# Design review: a minibinder for a Chlorobiaceae dTTP/UTP pyrophosphatase

The target is a dTTP/UTP pyrophosphatase from Chlorobiaceae, and the binder is a 90-residue minibinder.

Target sequence: MYKGNLILASGSPRRKELLELTRIPFTTLQVPIDETFDPQSTVEENLLRIAEEKARAALQQHPDETREATILSADTAVVYLERPLGKPRDREHAIEMLNLLEGIQHQVMTAFAILGSDGRLVSDIAVTTVEFLPMSAENIEYYIDTMQPFDKAGAYGIQDPIMSCFVKKIEGCYYNVVGLPLSRVYATLQQFSA

Starting design: SREEIAAEIFSTASELYREFISLGLEEAGRELKELLVYFLVKNPLYAGGLFLDAPEEETEEMRAEADRDAKEMREIFEKARKRIAEARKQ

Computed backbone of the complex, before any changes:
């Protein structure tokens, strides 16, 4: 079990809740960076770069809080055939996204980065396949109007009421879909224990 | 326009997908959905802003490719309509 000072460089309530499951004490920092994907890079390359940039930005912008700490950051994308889905702009865009995802498989990818106080950086990426059951237009509209998933890539949260009823199959880490591949994060943190 | 191609292809595919599902033809519906996704993935500028990695600017080559792929999708739609009509006779 990791026993040093741990900082989660994320503003995600879901990632905070997930990391709490490890029972490792930690604090949070929200460090805004430019998360724009480079169209010339793969999804994996973009996710790794963004996760690493978040960790380094936390160090650079909050040196007093981070000097003696290990920093954990992450970035997540909902992916179909190597193309990352964005967040919906509005209700109609969310309907289009869920019309695409319903009834078929897609992938969720989360990259994480761990930056030690000594400057050592380890990053990795986890991929989970998610398959949805068919959803009627009424199901999709009810979910969107009820849960308002406009801050979520692919217009869904896998834990959300209504949407959770349409998950047919998951292959890989469930927590990766929520926002952190906990088993890999936990194991990787062991490398930073003294 | 790229918005018009996206709207046409998306709307038609969604209608036909739901007809397949309503007739119990789930595999045919899945096949059609996967062809729609292949079209959108291949032509991200014509996917209504779905993808984070879509290029910013349209080229003549991109438009020509999207037009060819849209023509292929319309042929797929015609085959789907025939299959739906045949299923309704039974």
């Amino acid at each position: 079990m990791y026993k040093g000072n741990l900082i989660l460089a994320s503003g995600s309530p879901r990632r905070k809740e997930l990391l709490e499951l490890t029972r490792i004490p930690f604090t949070t920092l929200q460090v805004p960076i430019d998360e724009t994907f480079d169209p010339q890079s793969t999804v994996e390359e973009n996710l790794l770069r963004i996760a690493e940039e978040k960790a380094r930005a936390a160090l650079q912008q909050h040196p007093d809080e981070t000097r003696e700490a290990t920093i954990l950051s992450a970035d997540t994308a909902v992916v179909y055939l190597e193309r990352p889905l964005g967040k919906p702009r509005d209700r109609e865009h969310a309907i289009e996204m869920l019309n695409l995802l319903e009834g078929i498989q897609h992938q969720v990818m989360t990259a994480f980065a761990i930056l030690g106080s000594d400057g050592r950086l380890v990053s990795d990426i986890a991929v989970t396949t998610v398959e949805f059951l068919p959803m009627s237009a009424e199901n999709i509209e009810y979910y969107i109007d009820t849960m308002q998933p406009f801050d979520k890539a692919g217009a869904y949260g896998i834990q959300d009421p209504i949407m959770s009823c349409f998950v047919k199959k998951i292959e890989g880490c469930y927590y990766n879909v929520v926002g952190l591949p906990l088993s890999r994060v936990y194991a990787t943190l062991q490398q930073f224990s003294a | 326009s790229r918005e018009e191609i996206a709207a046409e292809i998306f709307s038609t595919a969604s209608e036909l997908y739901r007809e397949f599902i309503s007739l119990g033809l789930e595999e045919a519906g899945r096949e059609l959905k996967e062809l729609l996704v292949y079209f959108l993935v291949k032509n991200p500028l014509y996917a209504g802003g779905l993808f984070l990695d879509a290029p910013e600017e349209e080229t003549e080559e991109m438009r020509a490719e999207a037009d060819r792929d849209a023509k292929e999708m319309r042929e797929i739609f015609e085959k789907a309509r025939k299959r739906i009509a045949e299923a309704r006779k039974q």

The site includes a target loop running from Y80 to R89 and a helix bearing E96, M97, N99 and L100, followed by the acidic E102. The binder's first two helices sit against the L100 and E102 region, and the loop after helix 2 runs alongside the target loop. Every structure and binding outcome described here is computed, not measured.

Each design modifies the current lead, initially the starting design. Substitutions are always in the binder.

## 1. R30L/P44D/L52K

R30, in helix 2, lies near the like-charged target K168. In the binder loop, P44 rests on target R83, while L52 touches target F37, P84, L85 and G86. Predicted affinity is far lower, and the binder cannot be placed with confidence. Charges at two nonpolar loop positions may be responsible, but the three effects cannot be separated.

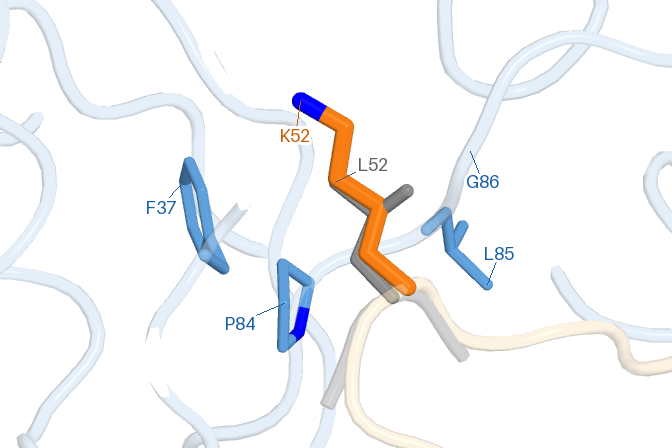
L52K beside target F37, P84, L85 and G86, with the old side chain gray, the new one orange and target residues blue. Throughout, dashed lines are the polar contacts of just the one model drawn; the text follows the consensus of the predictions, so the two can differ.

## 2. L35M/L52A

L35, in helix 2, has no consistent target partner. L52 supplements its packing with a backbone hydrogen bond to target P84. Predicted affinity is essentially unchanged, and the starting design remains the current lead. A52 keeps both interactions with P84 but gives up the others, M35 stays off the interface, and binder F10 gains contact with target N99. Leucine's extra reach appears dispensable.

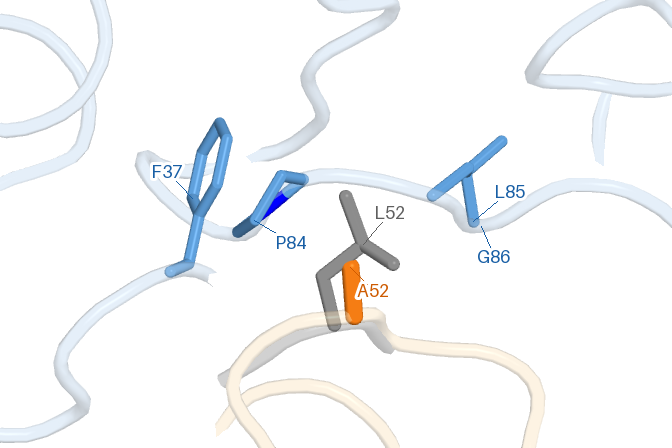
L52A with target F37, P84, L85 and G86.

## 3. L50F/F51L

In the binder loop, L50 lies against target M97 and pairs its backbone with target G86, while F51 covers target R83 and L85. Swapping them gives lower predicted affinity. F50 adds target H93 and E96, but L51 loses L85 and binder F10 loses E96. The larger side chain at 50 may not repay these losses, though neither substitution is tested alone.

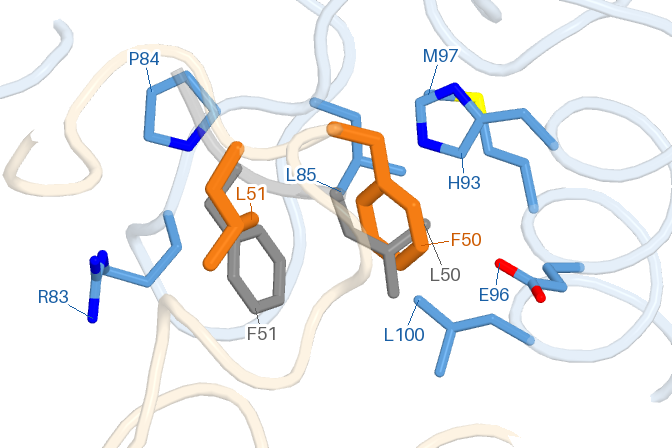
L50F/F51L among target R83, L85, H93, E96 and M97.

## 4. L52V

L52 spans target F37 and the stretch from P84 to G86. With valine, predicted affinity is higher, and this design becomes the current lead. V52 retains F37, P84 and the backbone hydrogen bond while releasing L85 and G86, and binder L40 now meets target L100. Valine may let the binder settle better than leucine does while still reaching F37, which alanine misses.

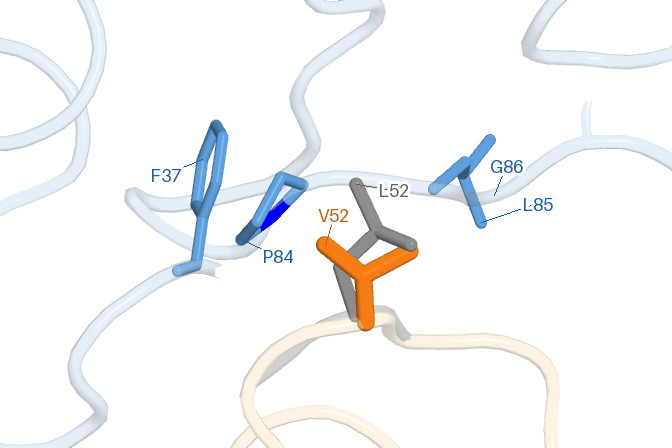
L52V next to target F37, P84, L85 and G86.

## 5. L45K/V52L

Loop residue L45 makes no lasting contact, and V52 sits on target F37 and P84. The pair has lower predicted affinity than the current lead. K45 finds no partner, while L52 recovers target L85 and G86. Undoing design 4 could account for the drop, so lysine's effect is uncertain.

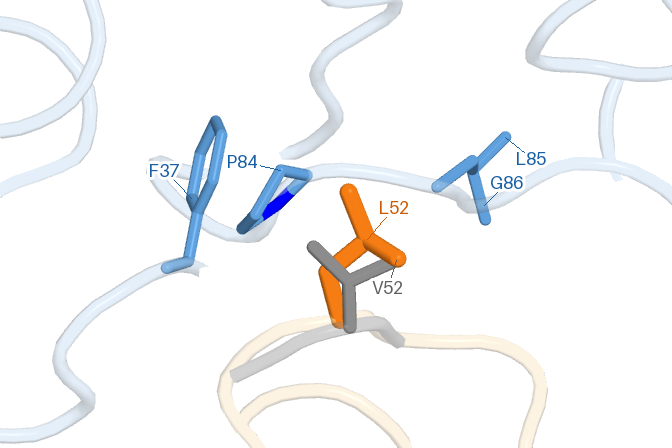
V52L alongside target F37, P84, L85 and G86.

## 6. F10G/L50R/V52L

F10, in helix 1, leans on target E96. L50 touches target M97, and V52 touches target F37 and P84. Predicted affinity comes out much lower. G10 loses contact, R50 trades M97 for a salt bridge to E96, and L52 regains its wider footprint. Binder Y17 and R18 also lose hydrogen bonds to target E102 and N99, respectively. Glycine may loosen helix 1, and the new charge pair may be a poor replacement for nonpolar packing.

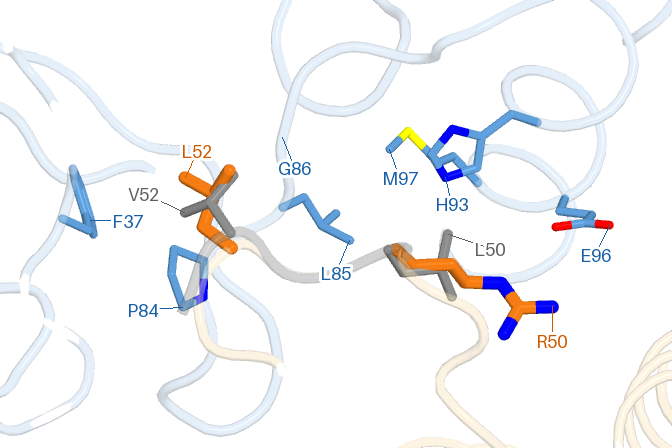
L50R and V52L with target F37, P84, G86, E96 and M97.

## 7. S14Q/L35M/V52A

Neither S14, in helix 1, nor L35 engages the target consistently, while V52 contacts target F37 and P84. Predicted affinity is higher, and all three substitutions pass into the current lead. Q14 lies against target N99 and hydrogen-bonds to target E102. A52 keeps P84, and M35 has no partner. This sequence differs from the neutral design 2 only by S14Q, which points to glutamine as the source of the gain, probably because it spans a gap that serine cannot.

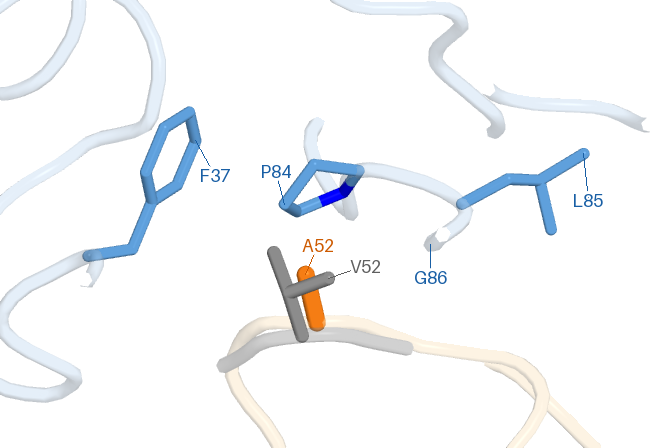
V52A near target F37, P84, L85 and G86.

## 8. E34R/L40G

On helix 2, E34 grazes target I104 and L40 rests on target L100. The result is far lower predicted affinity. R34 only skims target Y80 and L81, and G40 leaves L100, making only marginal contact with target R83. Binder F10 also loses its packing on the target helix. Glycine plausibly opens a gap in the nonpolar patch and weakens helix 2, although arginine may contribute.

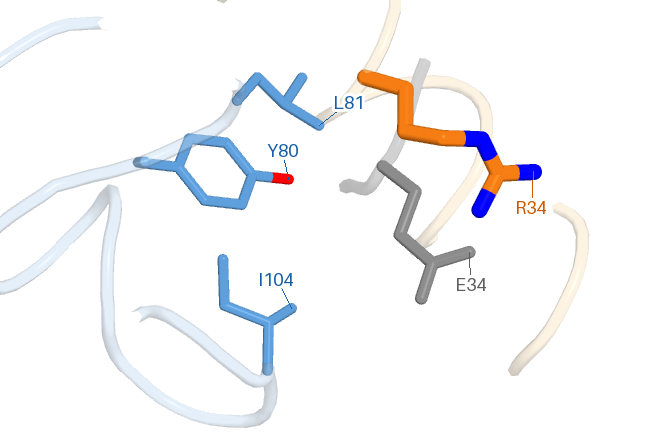
E34R with target Y80, L81 and I104.

## 9. Q14H/K33N

Q14 engages target N99 and E102. K33, in helix 2, hydrogen-bonds to the backbone of both, forms a salt bridge with E102, and lies along target L100 and I104. Predicted affinity is much lower with these substitutions. H14 hardly reaches N99, N33 has no stable contact, and binder Y17 loses its hydrogen bond to E102. Asparagine, short and neutral, probably cannot fill lysine's role, and the loss of glutamine may add to the cost.

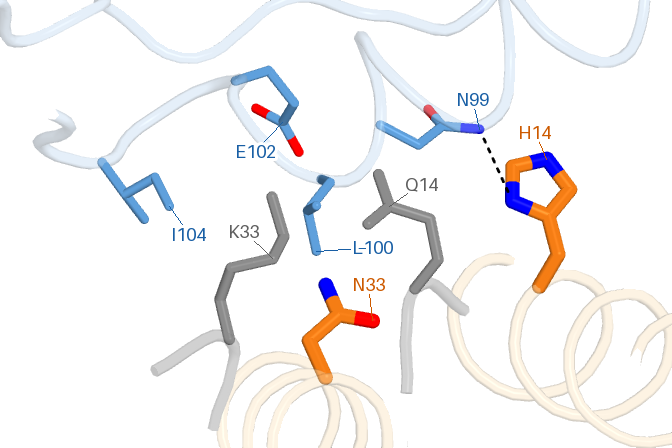
Q14H/K33N around target N99, L100, E102 and I104.

## 10. A28E/R30K

A28, in helix 2, has no regular target contact, and R30 sits close to the positive target K168. This design has higher predicted affinity and becomes the current lead. K30 remains near K168 but adds packing against target I104 and a salt bridge to target E131. These make lysine the likelier contributor, though E28, which has no partner, could act indirectly.

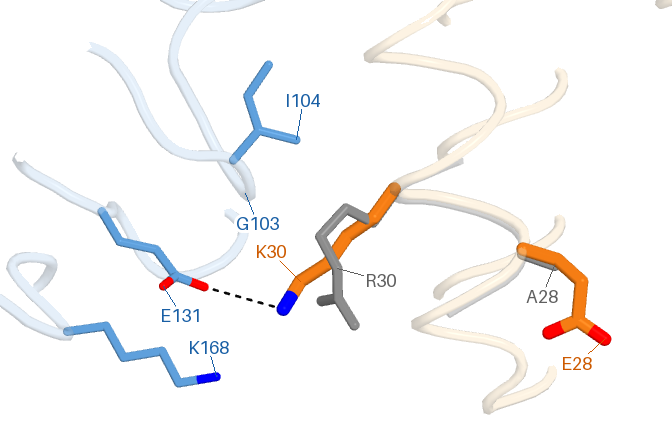
A28E/R30K with target G103, I104, E131 and K168.

## 11. P44V/D53L

Both loop residues address target R83, P44 by packing and D53 through a salt bridge. D53 also touches target P84. Predicted affinity ends up far lower. V44 loses contact, and L53 gives up the salt bridge while lying against target F37, P39 and P84. Binder K30 leaves target I104, and binder L36 and L40 leave target L100. Releasing R83 may shift helix 2 at a cost that the new nonpolar contacts cannot cover.

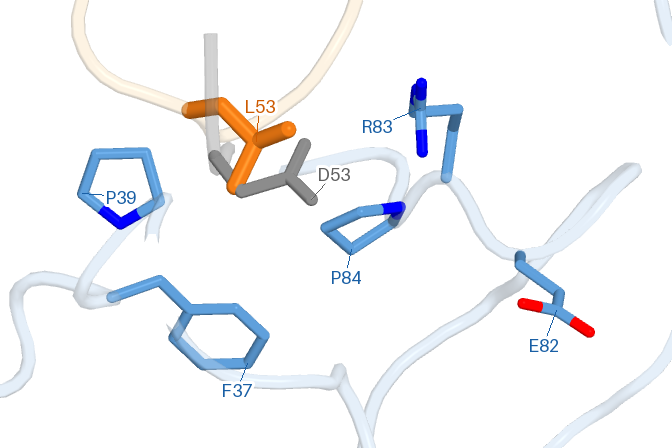
D53L among target F37, P39, E82, R83 and P84.

## 12. F10V/Y17N/V37L

F10 covers target E96, N99 and L100, Y17 hydrogen-bonds to target E102, and V37 sits against target Y80 and L100. Together the substitutions give much lower predicted affinity. V10 keeps only E96, N17 loses contact, and binder Q14 lets go of N99 and E102. L37 retains valine's partners, so the shortened helix 1 side chains are the more likely cause.

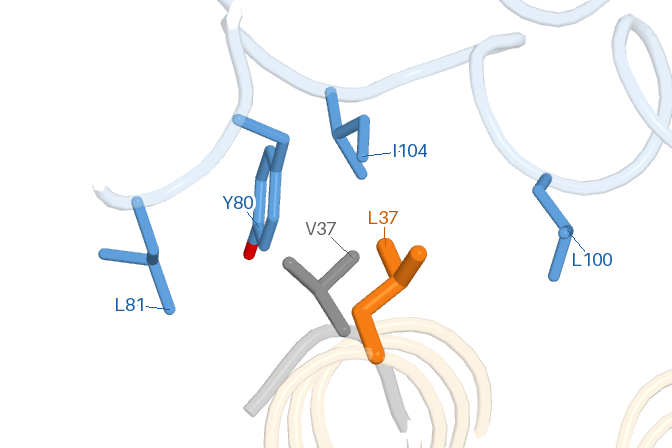
V37L beside target Y80, L81, L100 and I104.

## 13. P44E

P44 lies against target R83, just beyond binder helix 2. With glutamate here, predicted affinity is far lower. Despite its complementary charge, E44 only brushes R83. The helix 2 contacts with target L100 and I104 that vanish in design 11 are lost again. Proline's rigid ring may therefore position the neighboring helix as well as supply a packing surface.

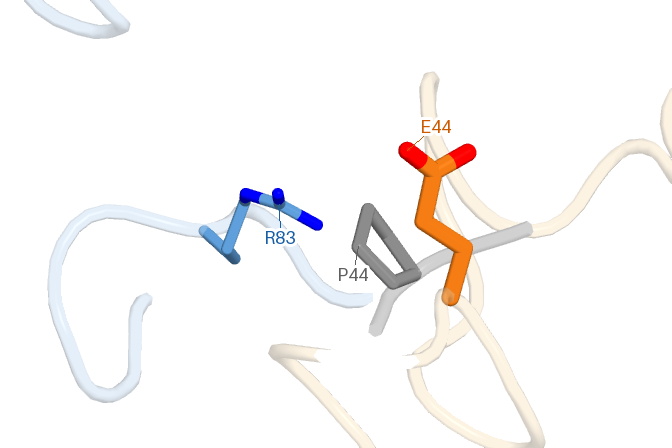
P44E next to target R83.

## 14. Q14H/Y17K

In the current lead, Q14 hydrogen-bonds to target N99 and E102, and Y17 both rests on E102 and hydrogen-bonds to it. Predicted affinity is much lower for this pair. H14 touches N99 without either bond, while K17 forms a salt bridge with E102. Binder R18 loses its own bridge to E102 and its bond to the target M135 backbone. The new charge seems to displace an existing interaction as the hydrogen-bond network thins.

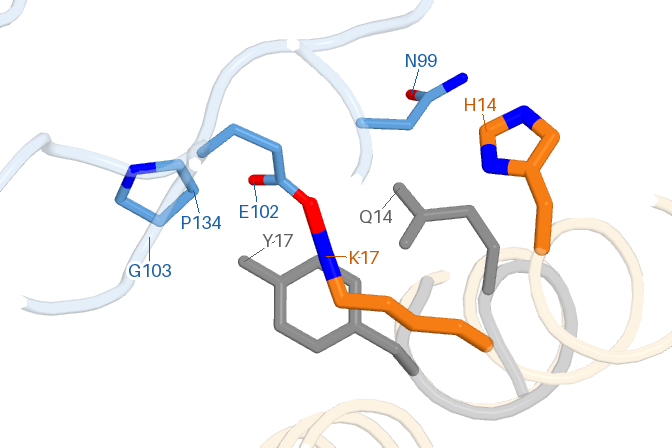
Q14H/Y17K with target N99, E102, G103 and P134.

## 15. F51D

The F51 ring lies across target R83 and L85. Aspartate makes predicted affinity far lower. D51 has only glancing contacts with target R83, P84, G86 and R89, bridging to neither arginine, and binder L36 and L40 lose target L100. Since leucine also loses L85 in design 3, this position probably needs a broad nonpolar face.

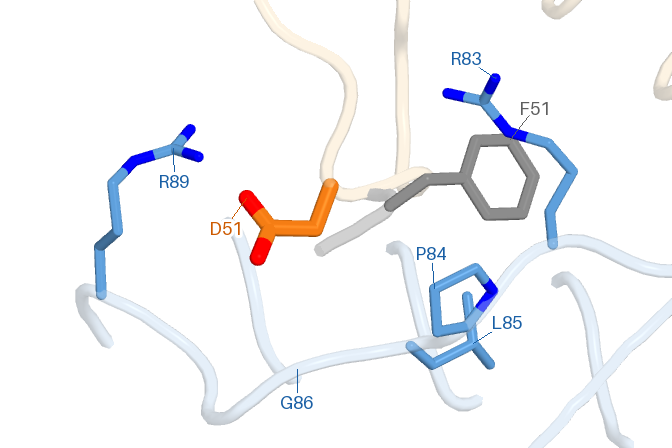
F51D among target R83, P84, L85, G86 and R89.

## 16. K33V

K33 links target N99, L100, E102 and I104 through hydrogen bonds, packing and a salt bridge. This single substitution gives far lower predicted affinity, and no reliable binding arrangement emerges. There are no new contacts to interpret, but valine lacks lysine's reach and charge, as does asparagine in design 9, suggesting that K33 anchors the interface.

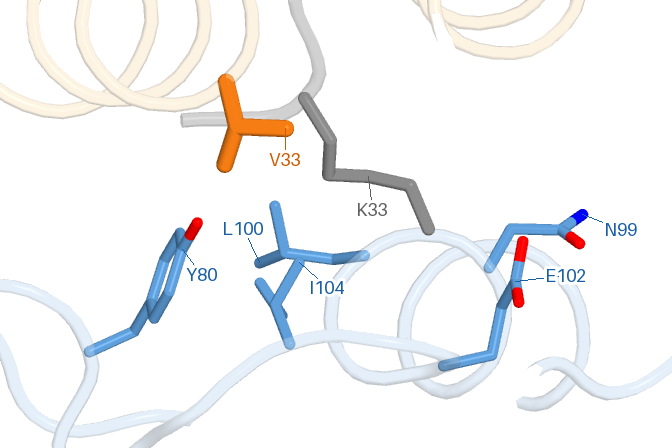
K33V with target Y80, N99, L100, E102 and I104.

## The final lead

Design 10 is the best overall. It carries S14Q/A28E/R30K/L35M/L52A, and its predicted affinity is far higher than that of the starting design, with a confidently modelled interface.

Final sequence: SREEIAAEIFSTAQELYREFISLGLEEEGKELKEMLVYFLVKNPLYAGGLFADAPEEETEEMRAEADRDAKEMREIFEKARKRIAEARKQ

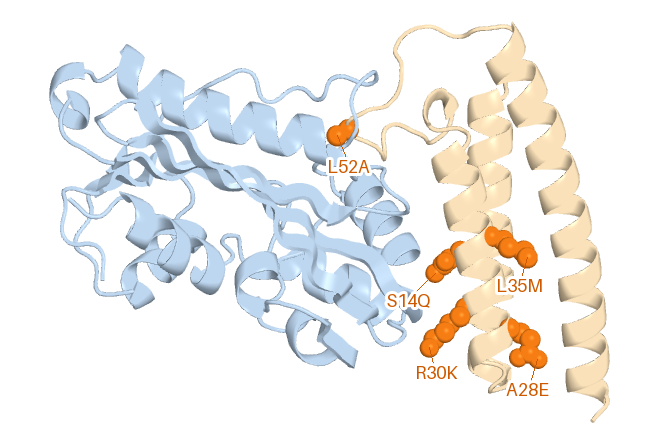
The whole final complex, with the target pale blue, the binder pale orange and side chains that differ from the start as orange spheres.

## What this target wants from a binder

The predictions favor long polar side chains around target N99 and E102. The evidence is clearest for binder K33 and Q14, with Y17 and R18 completing the network. Nearby, they favor K30 facing target E131, though it is tested only together with E28.

They also favor nonpolar cover for target L100 from binder F10, L36, V37 and L40. In the binder loop, the preferred arrangement has a rigid P44, an aromatic F51 and an acidic D53 around target R83, with L50 on target M97. Binder positions 50 and 52 pair their backbones with target G86 and P84. A small nonpolar residue suffices at 52, where valine improves on leucine but remains untested in the final lead.

The predictions disfavor shortening K33 or replacing P44 or F51 with an acid, even with a target arginine close by. On evidence from combined substitutions, they also disfavor glycine at helical contact positions, smaller side chains at 10 and 17, histidine at 14, and new salt bridges that come at the expense of existing packing or hydrogen bonds.